Substitutions in a minibinder against a Nostoc 4-Cys prefix domain-containing protein

The surface covered by this 76-residue minibinder spans one face of a target helix, several neighbouring strands and a set of loops rich in glycine. It belongs to a 4-Cys prefix domain-containing protein from an unclassified Nostoc, and the sequence used may be a single domain of that protein.

Target sequence: MTYCINPHCPKPVDPANVNNPICRNCGSEILLQGRYRVIKQLGQGGFGNTFEVDECGKTKVLKVLTEKNPKAIELFQQEAKVLSQLNSVGIPKVEPDGYFTVLPKNSSVPLHCLAMEKIEGVNKA

Starting binder sequence: DEREEEIEDLILFVGMFEETPEDIRRQGDPSSPRVKRVLRSFRRFFERRIRRAYRKYGDSEKLERLERRVRRFFSQ

Backbone model:
Amino acid sequence: MTYCINPHCPKPVDPANVNNPICRNCGSEILLQGRYRVIKQLGQGGFGNTFEVDECGKTKVLKVLTEKNPKAIELFQQEAKVLSQLNSVGIPKVEPDGYFTVLPKNSSVPLHCLAMEKIEGVNKA
Amino acid sequence: DEREEEIEDLILFVGMFEETPEDIRRQGDPSSPRVKRVLRSFRRFFERRIRRAYRKYGDSEKLERLERRVRRFFSQ
């Protein structure tokens, strides 16, 4: 399973992309930073989308800002900085390089991304 | 007013940041001790930021509403 995070991609879920670092439909990265393969969408909020990603066999969450307001971008960067500096038990870990941007193919508008630890609960029937 | 703008920025920041614990709650088992601990940590973090804003800017109806929103969000 794979997902193209370009919000303007005409076919973000396409089996043809499963082992491809580049989306066959829009040309945007699927293997982000050479590190994060986007697997599926987990949620859609008022400010952004969240995705499950794989980093060399380790599952993480990727938050992608869809709001384009410069203040929202500034505060998103602040969220990334806050999470990367916290050492509190219970706060999802964000590495110092967990914030990054991705430029979709033929776009001058970057996507703002934040990779973080996936918090897993034990679901037993 | 610069004070009011900074309070509005805090409201926006909390609203954006709240989507992280919302995703965790949606994906995890709400009875899991790990999920409960994470949600408590986020609640404490937001409450500290709001308390800091009260100390810096004084009483505000907007901060009171934000505090109630945070409590309601984490009481589910």

All structures and changes in binding described here are computational predictions, not laboratory measurements. Initially, the binder's first helix lies across target F47, K63 and the helical face from K71 to L83, while its second helix meets the target loops around G90 and I119. Each variant is built on, and compared with, the working design, meaning the best design so far. Substitutions always refer to the binder.

The substitution V38S, in the second helix, is predicted to be advantageous. Valine rests against target G90 and I119; serine gives up the I119 contact but forms a hydrogen bond with the G90 backbone, and binder S41 gains one with target S88. A small hydroxyl group plausibly suits this loop because its backbone offers a polar partner. The variant becomes the working design.

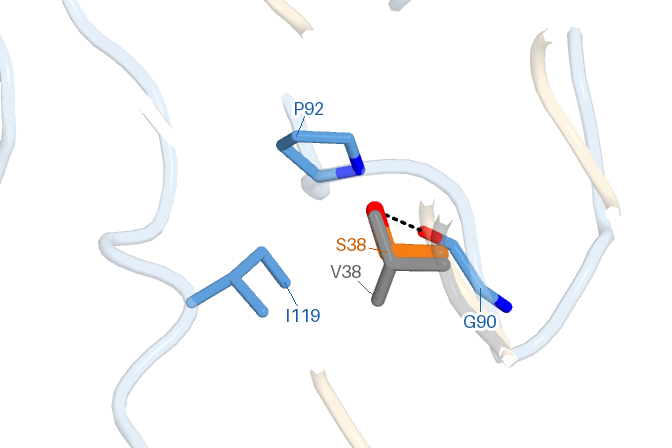
V38S beside target G90, P92 and I119, with the old side chain in gray, the new one in orange and target residues in blue. Here and below, any dashes link polar atoms that lie close in one sampled model; the text counts only contacts that most of the models share.

With D9E+M16L+F17W, all in the first helix, predicted affinity decreases sharply. Glutamate preserves the salt bridge to target K71, but leucine loses methionine's reach to target L65 and A72, and tryptophan no longer meets L83. The second helix also loses its contacts with target S88 and L86, although binder L12 gains K71 and A72. The bulky indole may fit poorly, but its effect is not isolated, and the variant is discarded.

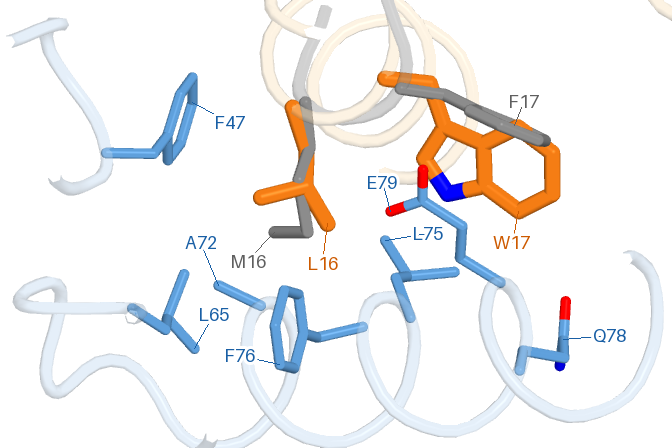
M16L and F17W with target F47, L65, A72, L75, F76 and E79.

M16F+R34V+F42Y is predicted to be severely damaging. No reliable binding arrangement emerges, so only the former contacts offer clues. Valine cannot reproduce the salt bridge from binder R34 to target E117, while the other substitutions add bulk near target F47 and F76 and a hydroxyl near the nonpolar I91 and P92. Any of these could contribute, and none is kept.

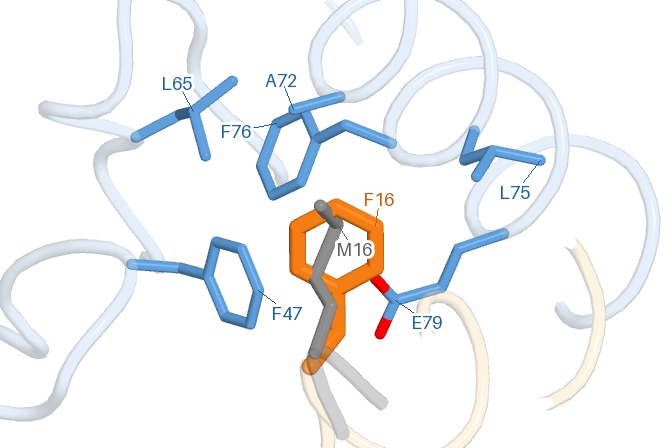
M16F among target F47, L65, A72, L75, F76 and E79.

S38H alone causes a large decrease in predicted affinity. The binder can no longer be placed with confidence. Serine sits directly against the backbone of target G90, where an imidazole ring probably lacks room, and so serine stays.

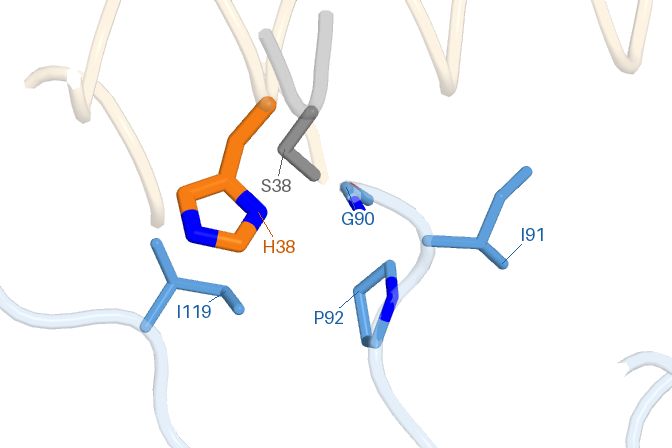
S38H next to target G90, I91, P92 and I119.

The combination F17I+S38Y+F42N is predicted to be highly damaging and is set aside. Its position on the target is uncertain. It removes two aromatic rings that together cover target V82, L83, I91 and P92, and introduces one beside G90, so both lost hydrophobic contact and crowding are possible causes.

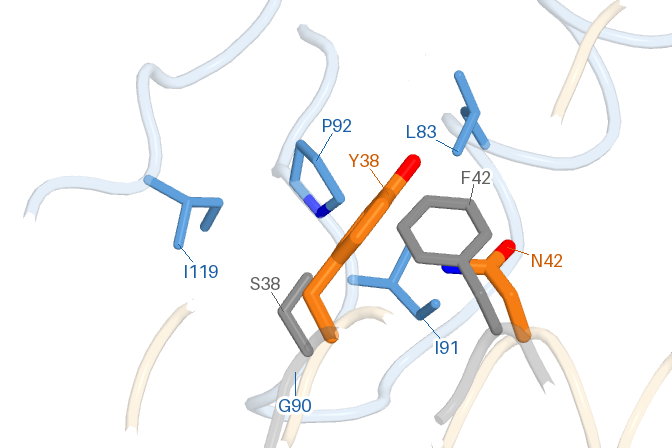
S38Y and F42N, laid onto the earlier design's pose, with target L83, G90, I91, P92 and I119.

For F17Y+D23F+R26N, predicted affinity decreases steeply, and no dependable complex is obtained. In the working design, which is retained, binder D23 hydrogen-bonds to target T50 and binder R26 to the backbone of target L42. Phenylalanine cannot make the first bond and asparagine may be too short for the second, while tyrosine brings a hydroxyl toward target V82 and L83.

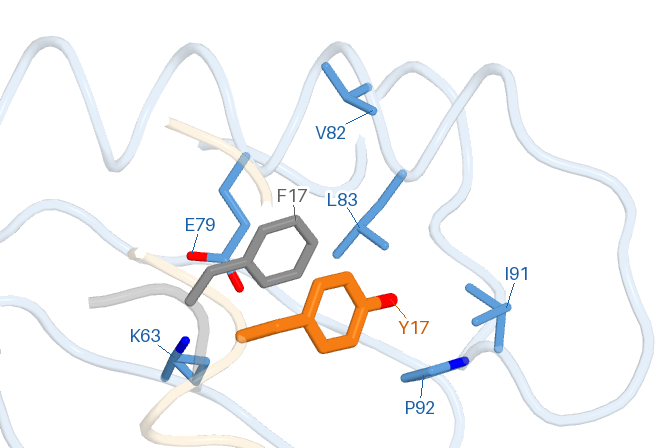
F17Y with target K63, E79, V82, L83, I91 and P92.

E19I+R34K+S41T is predicted to be strongly damaging, leaving the binding geometry unresolved. Binder E19 normally forms hydrogen bonds with the backbone of target G46 and F47, which an isoleucine side chain cannot do. That loss is a plausible cause, although the milder changes facing target E117 and S88 may also matter. The variant is dropped.

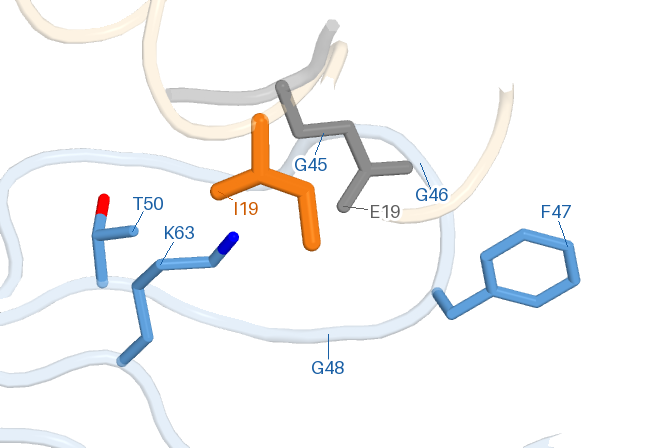
E19I beside target G45, G46, F47, G48, T50 and K63.

Predicted affinity decreases greatly with S32P+P33V+S38N+F45L, which alters the second helix and the loop before it. The new contacts cannot be read reliably. Moving the proline may disturb the start of the helix, asparagine may crowd target G90, and leucine offers less surface to target V82 and L86. The working design is unchanged.

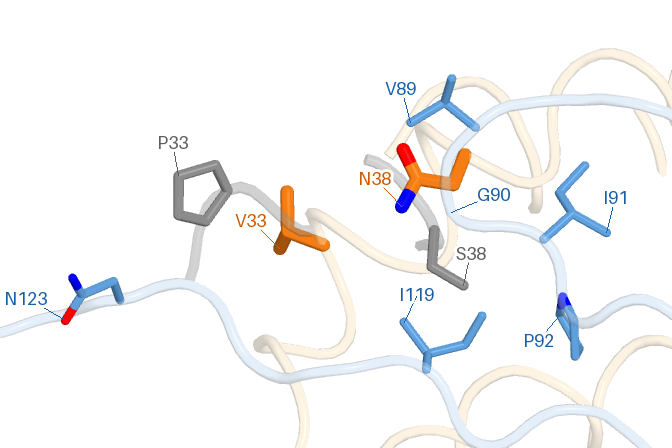
S38N and P33V with target V89, G90, I91, P92, I119 and N123.

On its own, F17Q is predicted to be damaging and is not adopted. Glutamine still touches target E79 but not V82 or L83; binder T20 also loses target M116, and binder F42 loses L83. A polar amide appears poorly suited to this partly hydrophobic site.

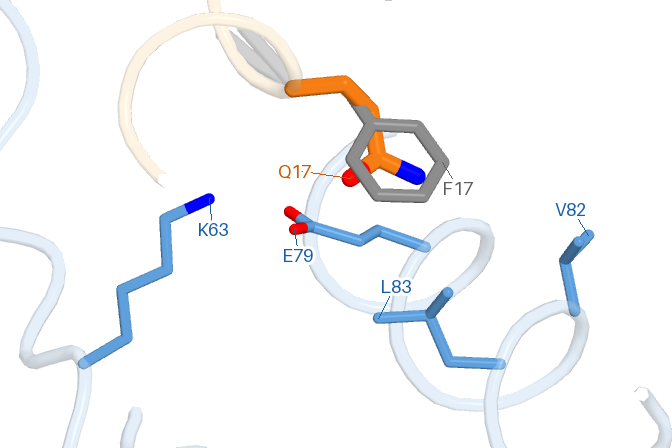
F17Q facing target K63, E79, V82 and L83.

D9T+S41D+F42L brings a large decrease in predicted affinity. The binder shifts on the target: residue 9 trades its salt bridge with target K71 for contacts with A72, L75 and F76, and binder F13 leaves L75 and Q78. In the second helix, residues 41 and 42 keep only target I91. The loss of anchors on both helices may explain the shift, and the variant is rejected.

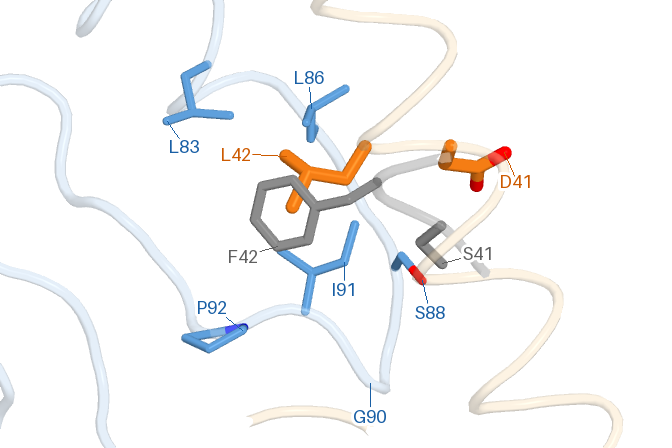
F42L and S41D with target L83, L86, S88, G90, I91 and P92.

With L12M+Q27N+F45E, predicted affinity increases. Methionine keeps leucine's contacts with target F47 and L75 and extends to K71 and A72. Asparagine stays against target L42 without glutamine's backbone hydrogen bond, and glutamate retains target L86 but not V82. The longer, flexible methionine is an attractive explanation, though no variant tests it alone. All three substitutions enter the working design.

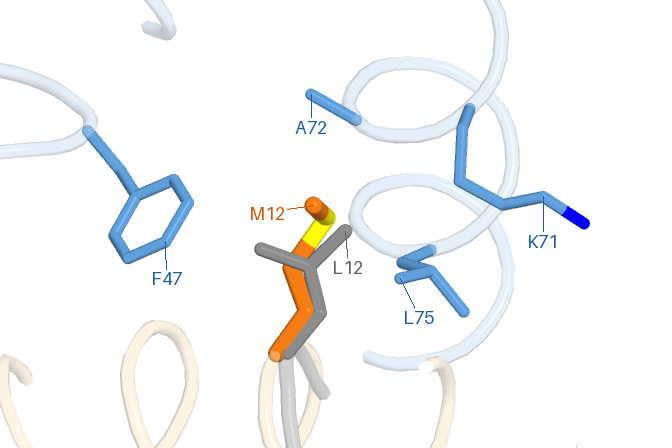
L12M among target F47, K71, A72 and L75.

The single substitution E45S is predicted to be severely damaging. Glutamate lies against target L86, as phenylalanine does in the starting design, whereas serine makes no consistent contact. The position seems to need reach, and serine's weaker helix propensity may add to the cost, since the lost contact hardly explains so large an effect. Glutamate remains.

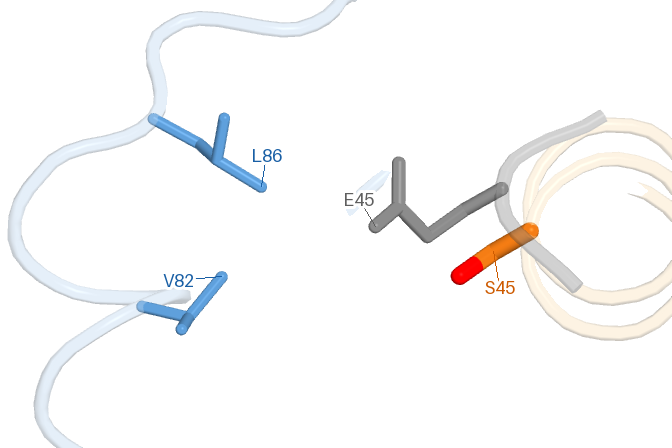
E45S near target V82 and L86.

M16L+F17M+D23V is predicted to be advantageous and is carried forward. Valine exchanges aspartate's hydrogen bond to target T50 for nonpolar contact with both L42 and T50. Leucine holds target F47, L75 and F76 but not A72, methionine at 17 touches only E79, and binder T20 loses its hydrogen bond to E79. These contacts, mostly losses, do not readily explain the gain, although removing a charge beside target L42 may help. Because methionine gives up the same V82 and L83 contacts as glutamine, polarity may be the greater problem in F17Q.

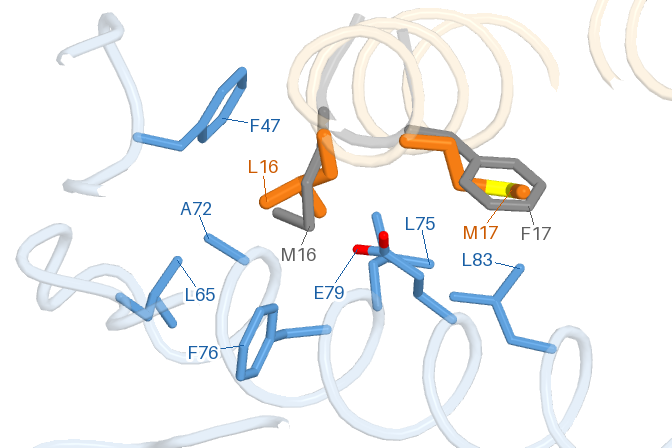
M16L and F17M with target F47, L65, A72, L75, F76, E79 and L83.

Predicted affinity increases with D1S+E6R+E18L+S41A, which becomes the working design. Alanine sits against target G90 and I91 just as serine does, and by this stage the serine no longer has a hydrogen bond to target S88 to lose. Binder residues 1 and 18 make no lasting contact before or after, and R6 brings a like charge near target K71. The contacts leave the improvement unexplained; a more stable binder helix is one possibility.

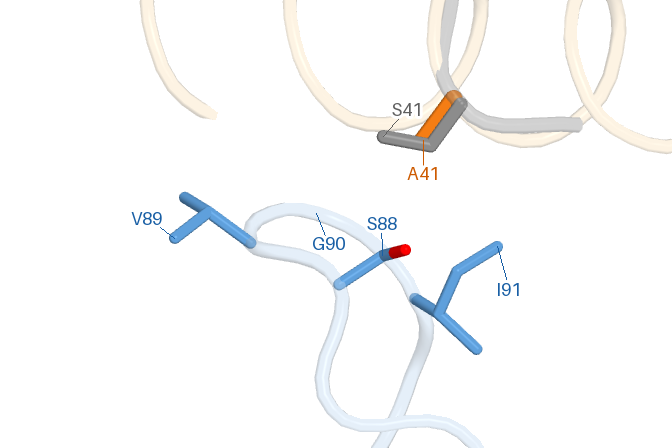
S41A beside target S88, V89, G90 and I91.

F13Y+L16M+E19D+F42Y is predicted to be damaging. Aspartate, one methylene shorter than glutamate, loses the hydrogen bonds to the backbone of target G46 and F47 and only grazes G45 and K63. Tyrosine at 13 loses target V82, whereas methionine regains A72 and tyrosine at 42 preserves I91 and P92. The shortened acid is a likely but unproven cause, and the variant is not kept.

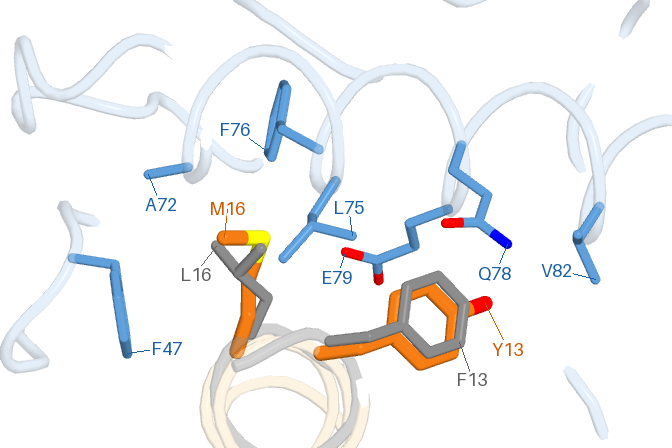
L16M and F13Y with target F47, A72, L75, F76, Q78, E79 and V82.

With F13I+D29E+V35F+R37K, predicted affinity decreases. Phenylalanine at 13 spans target L75, Q78, E79 and V82, while isoleucine reaches only Q78. Binder residue 29 loosens its contact with target V122, residue 35 remains peripheral, and lysine keeps arginine's contact with target V89. Reduced coverage of the target helix probably contributes, and the working design stands.

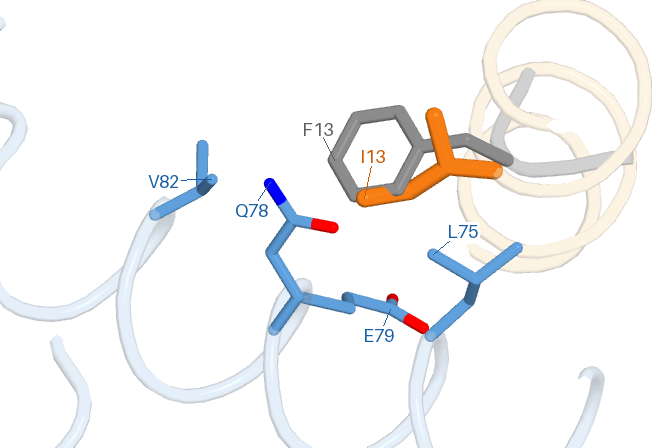
F13I facing target L75, Q78, E79 and V82.

The best design overall therefore carries D1S+E6R+L12M+M16L+F17M+E18L+D23V+Q27N+V38S+S41A+F45E. It is predicted to bind far better than the starting design, and its interface is modelled with confidence. In this complex, binder N27 does form a hydrogen bond with the backbone of target L42, and binder S38 touches target I119.

Final binder sequence: SEREERIEDLIMFVGLMLETPEVIRRNGDPSSPRVKRSLRAFRREFERRIRRAYRKYGDSEKLERLERRVRRFFSQ

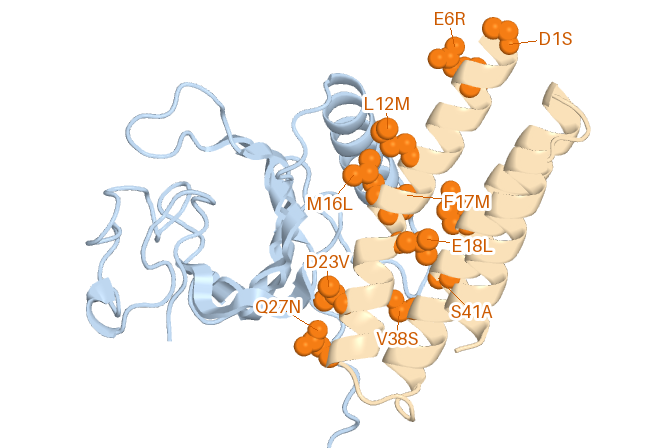
The whole final complex, with the target in pale blue, the binder in pale orange and side chains that differ from the start as orange spheres.

Taken together, the predictions favor a first helix with a hydrophobic face directed at target F47 and the helix around L75: methionine at 12, phenylalanine at 13, leucine or methionine at 16, and methionine or phenylalanine at 17, with valine at 23 accepted beside target L42. Polar anchors accompany this face in every improved design, with binder D9 meeting target K71, E19 the backbone of target G46 and F47, T20 target K63, and R34 target E117. On the second helix, the predictions favor small residues against target G90, namely serine at 38 and alanine or serine at 41, followed by phenylalanine at 42 and a side chain at 45 long enough to reach target L86. Single substitutions argue most directly against a ring at 38, a polar amide at 17 and a short serine at 45. Combined substitutions suggest, less firmly, that replacing binder F13, E19 or F42, or removing either salt bridge, is also best avoided.